Substitutions in a minibinder against a Vigna dehydratase

The target was 4a-hydroxytetrahydrobiopterin dehydratase from Vigna: MAASHRSLTRLTDKKCVPCNLKELRPMSEDSAQTLMPQVPEWSLVNDGGVMKLRRSWTVRTFSKGLDFFRIVSVLAESEGHHPDLHLVGWNNVTIEIWTHAVGGLTENDFILAAKIDKLDVLDLLRRKPSD

The starting design was a minibinder of 63 residues: MEKDYLLKIILEDSNGNSYEVKVPKDSKDGTAEIYLPKDFPGIVKLDFEFKGKKNPSIHIIKI

A model of the two together, with the target as the first chain:
Amino acid sequence: MAASHRSLTRLTDKKCVPCNLKELRPMSEDSAQTLMPQVPEWSLVNDGGVMKLRRSWTVRTFSKGLDFFRIVSVLAESEGHHPDLHLVGWNNVTIEIWTHAVGGLTENDFILAAKIDKLDVLDLLRRKPSD
Amino acid sequence: MEKDYLLKIILEDSNGNSYEVKVPKDSKDGTAEIYLPKDFPGIVKLDFEFKGKKNPSIHIIKI
Repeated sequence: MAASHRSLTRLTDKKCVPCNLKELRPMSEDSAQTLMPQVPEWSLVNDGGVMKLRRSWTVRTFSKGLDFFRIVSVLAESEGHHPDLHLVGWNNVTIEIWTHAVGGLTENDFILAAKIDKLDVLDLLRRKPSD
Repeated sequence: MEKDYLLKIILEDSNGNSYEVKVPKDSKDGTAEIYLPKDFPGIVKLDFEFKGKKNPSIHIIKI
């Protein structure tokens, strides 16, 4: 029945769907964990009872952080699913993704996270000192 | 003409409405928080006018 789930789909091949009856309840933590291997740079966090996906980047300048926000917003609009965007300390970008209609995570959150990971934003990022 | 601002944020939604948020140059918090309502139709354009002297924190949050 679910024998081929690990080979079934790539998140980046999917499109976010509008919140409707099928997404009226959040994913369990166990279900969310099955998708985490496709978004390994993201963390699964519980924020006040709301499960979210979170990832941070260090950008080269404040203006590059603003550019990052614009690029993510265009993607989010094309998917019809929008994340929370944070730029703090001039160079720390944090994105949190969750589904407000259910107060937690849905597959859309993972689809968006995977697509954000595919964005060509390396030019915006600060190189790590160890590199 | 206009009051000095550190950052101006310009949003356009998918219905064609335009919104403008300004962080004053003398803001003590140095933070811009934009809360998008649950039924916000979506951001199709997001632009910034940053005047460079102080780097505010920015939060765009869908509620």

All structures and changes in binding described here were predicted by computation, and none was measured.

The first trial made the loop substitution S14→G, and the binder's predicted hold on the target stayed about the same. Serine had only grazed the target's E77, and glycine made no lasting contact, so there was apparently little to lose. The starting sequence remained the working design.

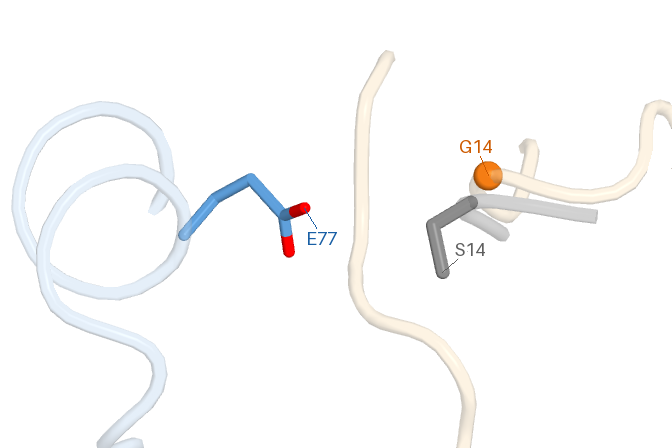
S14→G near the target's E77, with the old side chain in gray, the new one in orange and target residues in blue. These views use one predicted model apiece and draw its polar contacts as dashes; the text goes by what most predictions agree on, which may be fewer bonds.

G42→A, placed in another loop of the working design, shifted predicted binding very favorably. Glycine had brushed the target's E77 and H82, whereas alanine packed against E77. The binder settled into a new pose, in which its I43 backbone hydrogen-bonded to the target's S73, its L46 reached L66, and its F48 traded F69 for F62. The added methyl group probably supplied a small packing surface while restricting a flexible loop. A42 was carried forward.

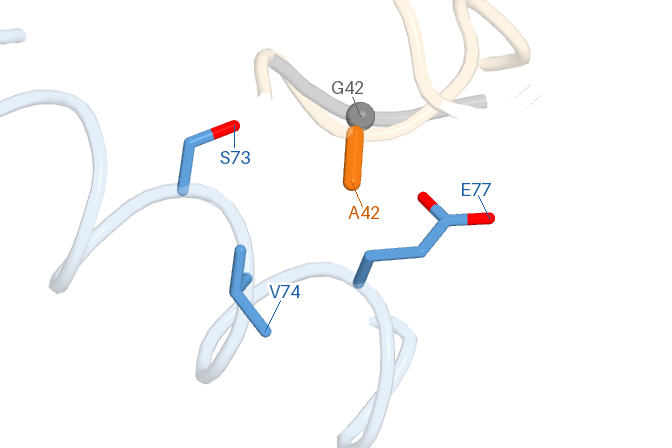
G42→A with the target's S73, V74 and E77, the old binder laid onto the new pose.

When F40→M was modeled in the same loop, the complex was greatly destabilized. Phenylalanine had scarcely reached the target's E77, and methionine found no steady partner. The pose moved, separating the binder's I43 from S73 and its L46 from L66. So slight a direct contact hardly explained the loss; the ring may instead have supported the loop. F40 was retained.

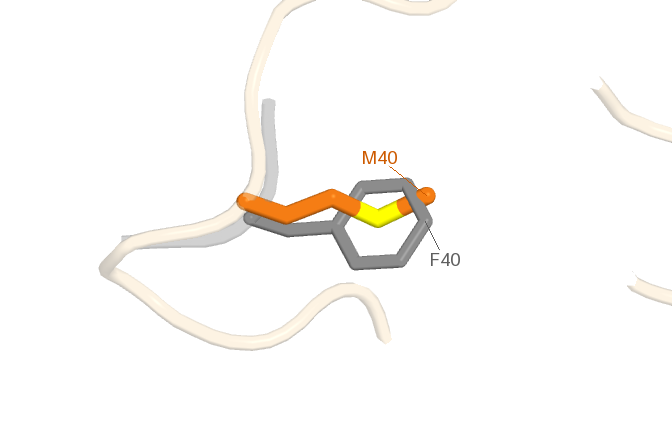
F40→M, the old binder laid onto the new pose, with no target residue close enough to draw.

The next variant combined I43→E in that loop with I60→R in the binder's fifth strand, and its predicted binding was far weaker than the working design's. I43 had rested on the target's S73, while I60 had packed against F69 and L85 and paired its backbone with L85. The variant could not be placed on the target with confidence. A charge at the greasy site of I60 was a plausible cause, but neither substitution was tested alone. Both were discarded.

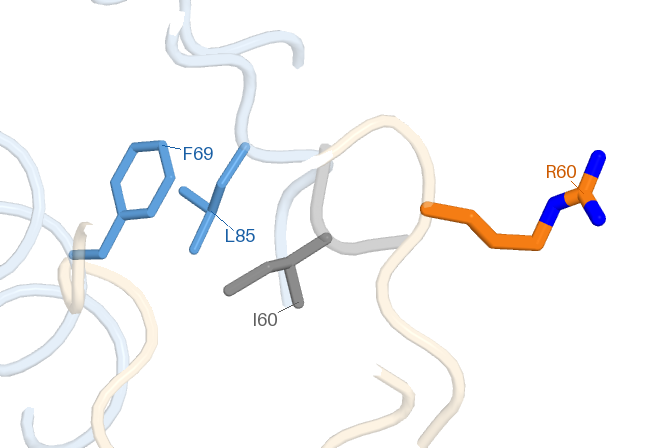
I60→R with the target's F69 and L85, the variant laid onto the earlier design's pose.

For F48→V, in the fourth strand, predicted affinity declined. Phenylalanine had covered F62, S63 and L66 on the target's helix, and valine reached only F62 and L66. The binder's I58 also lost its packing against L66 and L87. The smaller side chain probably underfilled this hydrophobic patch, and it was not kept.

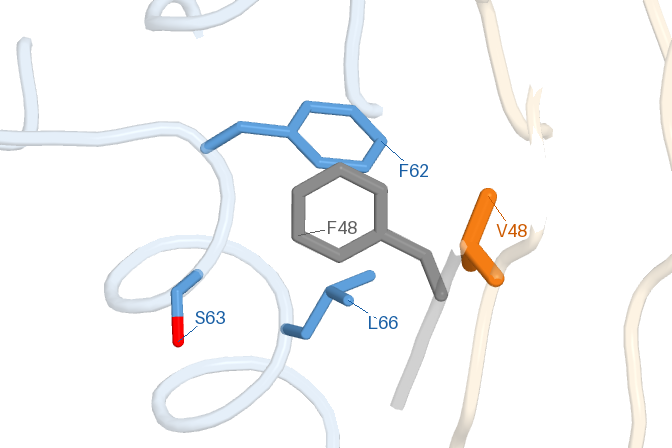
F48→V with the target's F62, S63 and L66.

Relative to the working design, F40→R weakened the predicted association. Arginine might have been expected to pair with the target's acidic E77, but it made no stable contact. The binder shifted, pulling A42 off E77 and I43 off S73. As with methionine, removing the ring seemed to unsettle the loop, and F40 stayed.

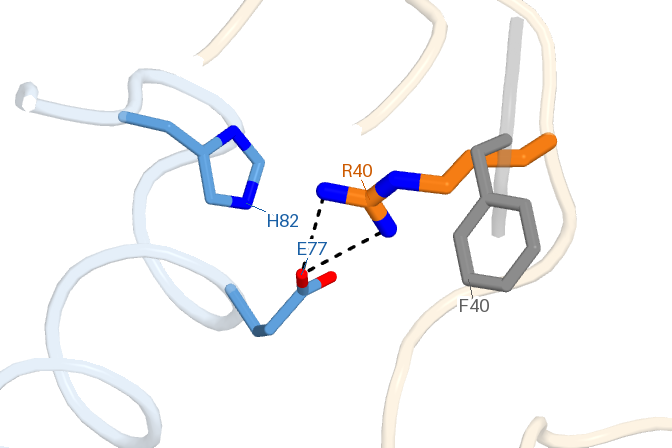
F40→R with the target's E77 and H82, the old binder laid onto the new pose.

With I61→K in the fifth strand, the binder's predicted hold loosened greatly. Lysine lay against the target's D84 and H86, as isoleucine had, but formed no salt bridge with D84. The pose changed, and the binder's I43 and L46 lost S73 and L66, respectively. Lysine's local contacts did not explain the result, though a flexible, charged side chain may have supported the strand less well. It was rejected.

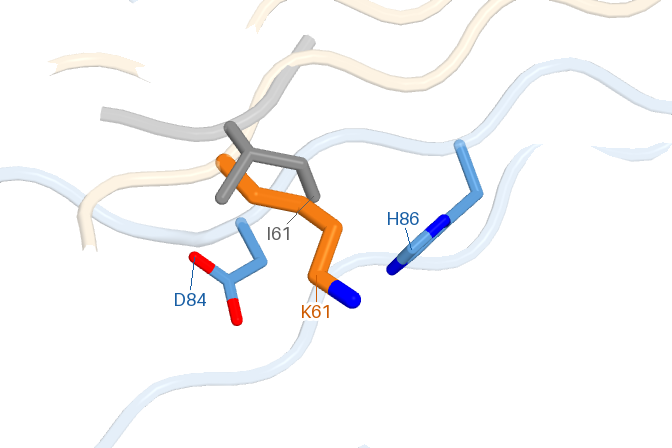
I61→K with the target's D84 and H86.

F40→K, introduced into the working design, shifted predicted binding very unfavorably. Lysine had no steady target contact, and the binder's A42 and I43 again left E77 and S73. Flexible replacements, neutral or charged, had all displaced the binder, which suggested a structural role for F40. The working design was unchanged.

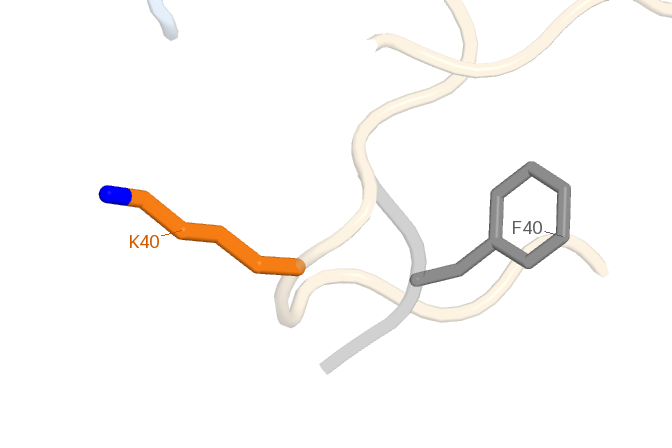
F40→K, the old binder laid onto the new pose, with no target residue near enough to show.

When L46→F was modeled in the fourth strand, the complex was strongly destabilized. Leucine had fitted against the target's L66 and F69. Phenylalanine kept F69 but exchanged L66 for R70, to which its backbone also hydrogen-bonded. Meanwhile the binder's I43 lost S73 and its F48 lost F62. The ring was probably too bulky for the leucine's place on the helix, and L46 remained.

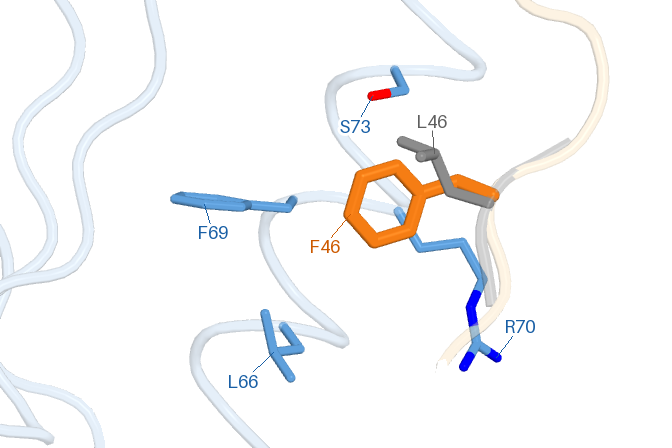
L46→F with the target's L66, F69, R70 and S73, the old binder laid onto the new pose.

The variant carrying H59→F, in the fifth strand, was predicted to bind far more weakly than the working design. Histidine had both packed against and hydrogen-bonded to the target's H86. With phenylalanine, no reliable binding arrangement emerged. Its ring lacks the nitrogens needed for that bond, so polarity probably mattered as well as shape. H59 was kept.

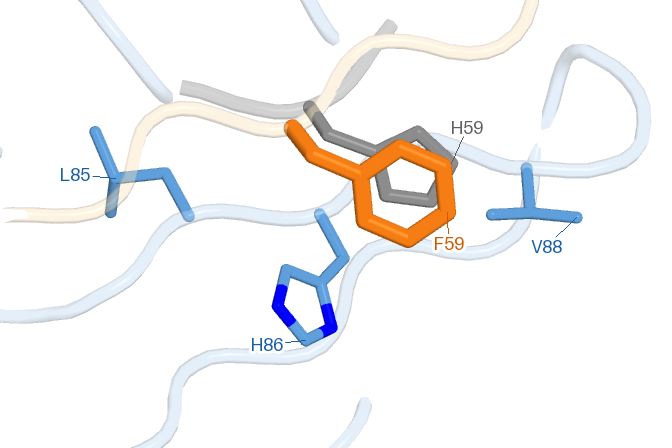
H59→F with the target's L85, H86 and V88.

For the neighboring substitution I58→V, computed affinity fell. Isoleucine had touched the target's F62, L66, F69 and L87, spanning helix and strand. Valine preserved the backbone pairing with L87 but packed only against F62 and F69, and the pose shifted. One missing methylene group apparently left the site less well filled, and the substitution was dropped.

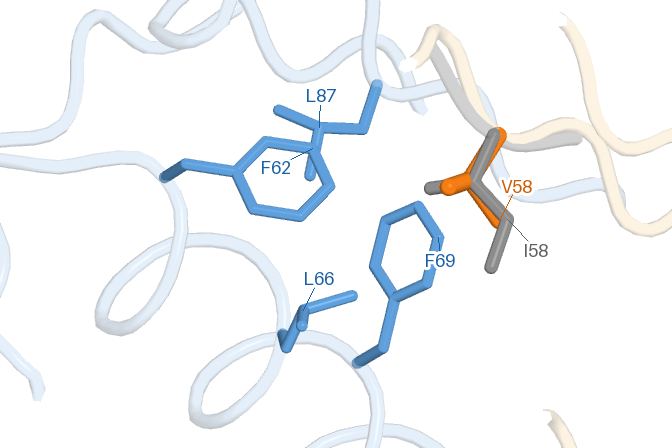
I58→V with the target's F62, L66, F69 and L87.

Compared with the working design, S57→A in the same strand greatly weakened the predicted association. Serine had hydrogen-bonded to the backbone of the target's G89, whereas alanine simply rested on V88. The binder moved, losing its contacts from I43 to S73 and from L46 to L66. A small polar side chain seemed better suited here, though the lost bond was not necessarily the cause. S57 stayed.

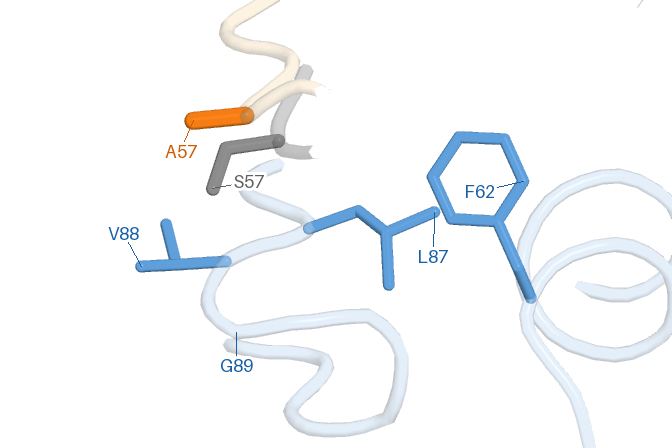
S57→A with the target's F62, L87, V88 and G89.

With N55→P in the loop before the fifth strand, the predicted hold tightened. Proline packed against the target's G89 and W90, as asparagine had, and the binder's F50 now reached W90 too. The hydrogen bond from S57 to G89 disappeared, so it was evidently dispensable in this design. Proline may have stiffened the loop while offering a nonpolar face to the tryptophan. P55 joined the working design.

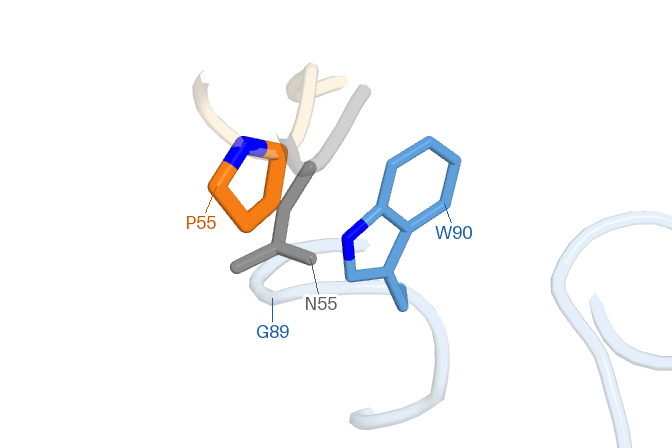
N55→P with the target's G89 and W90.

S57→D, placed in this new working design, moved predicted binding sharply for the worse. Aspartate kept serine's packing on the target's V88 and restored a hydrogen bond to the G89 backbone. However, the pose shifted, and the binder's I43, L46 and F48 lost contacts with S73, L66 and F62, respectively. The bond apparently could not compensate for accommodating a larger, charged group. Serine was retained.

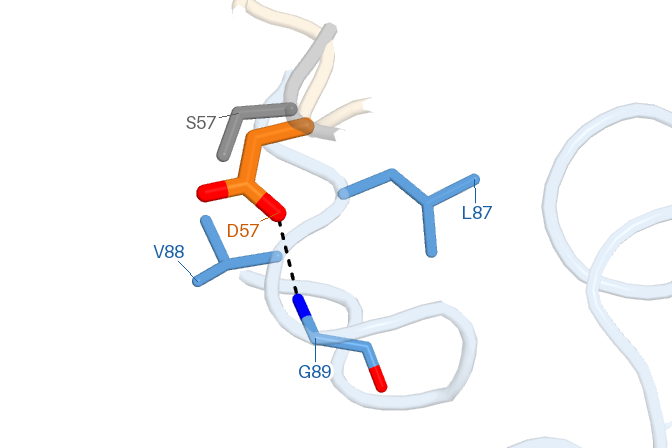
S57→D with the target's L87, V88 and G89.

When F48→Y and I61→Y were modeled together, the complex was stabilized. In the fourth strand, Y48 preserved phenylalanine's packing against the target's F62 and L66. In the fifth, I61 had by now touched only D84, while Y61 covered both D84 and H86. A broad ring with a polar tip plausibly suited those residues, but the gain could not be assigned to either substitution alone. Both were carried forward.

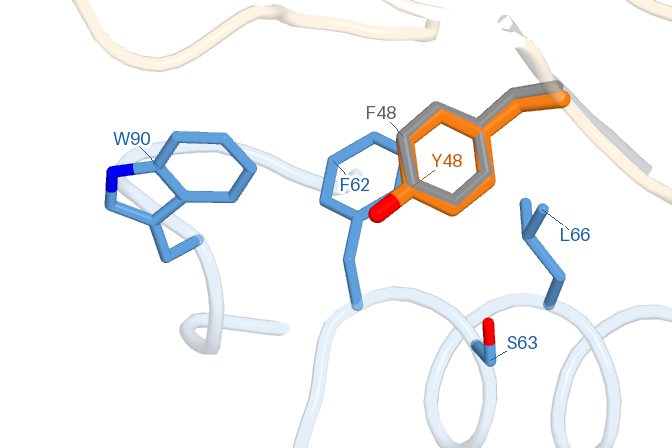
F48→Y with the target's F62, S63, L66 and W90.

S57→D was then assessed alongside the two tyrosines, and predicted binding was far weaker than that of the working design. Aspartate again touched the target's V88 and bonded to G89, but the binder's F50 and P56 lost W90, and P55 lost G89. It seemed to gain its hydrogen bond at the expense of nearby packing, and was not adopted.

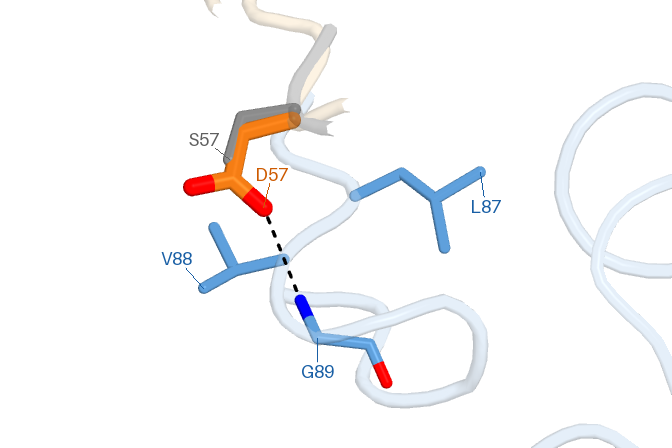
S57→D in the tyrosine-bearing design, with the target's L87, V88 and G89.

For S57→D combined with I63→Q at the binder's C terminus, predicted affinity declined steeply. Glutamine just grazed the target's H100, where isoleucine had made no regular contact. Aspartate bonded to G89, and the same packing around G89 and W90 was lost. Since S57→D alone had produced a large decline, it probably accounted for this one too. Neither substitution was kept.

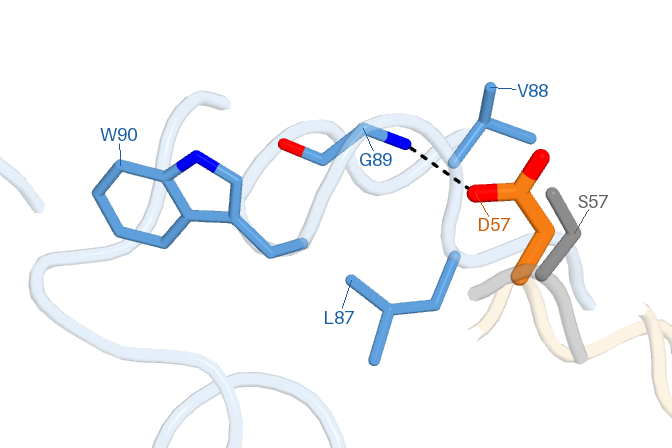
S57→D in the variant also carrying I63→Q, with the target's L87, V88, G89 and W90.

The best design overall carried G42→A, F48→Y, N55→P and I61→Y. It was predicted to bind far better than the starting design, with a confidently modeled interface: MEKDYLLKIILEDSNGNSYEVKVPKDSKDGTAEIYLPKDFPAIVKLDYEFKGKKPPSIHIYKI

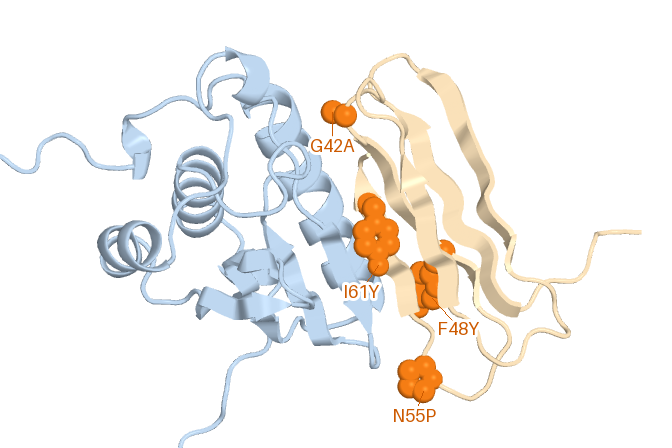
The final complex, with the target in pale blue, the binder in pale orange and side chains that differ from the start as orange spheres.

The predictions favored a binder that paired its backbone with the target's L85 and L87, through I60 and I58, while covering the hydrophobic helix face at F62, L66 and F69. That face was best served by leucine at binder position 46, an aromatic ring at 48 and isoleucines at 58 and 60. Along the target's strand, the models favored serine at 57, a hydrogen-bonding histidine at 59 and, together with Y48, tyrosine at 61. At one end of the interface, the binder's F50, P55 and P56 packed against W90. At the other, its A42 met V74 and E77, I43 held S73, and K62 formed a salt bridge with E77, with F40 probably supporting the loop.

The predictions disfavored valine at 48 or 58, phenylalanine at 46 or 59, flexible replacements for F40, alanine or aspartate at 57, lysine at 61, and charges introduced together at 43 and 60. A new hydrogen bond was no advantage in these models when the surrounding packing was lost.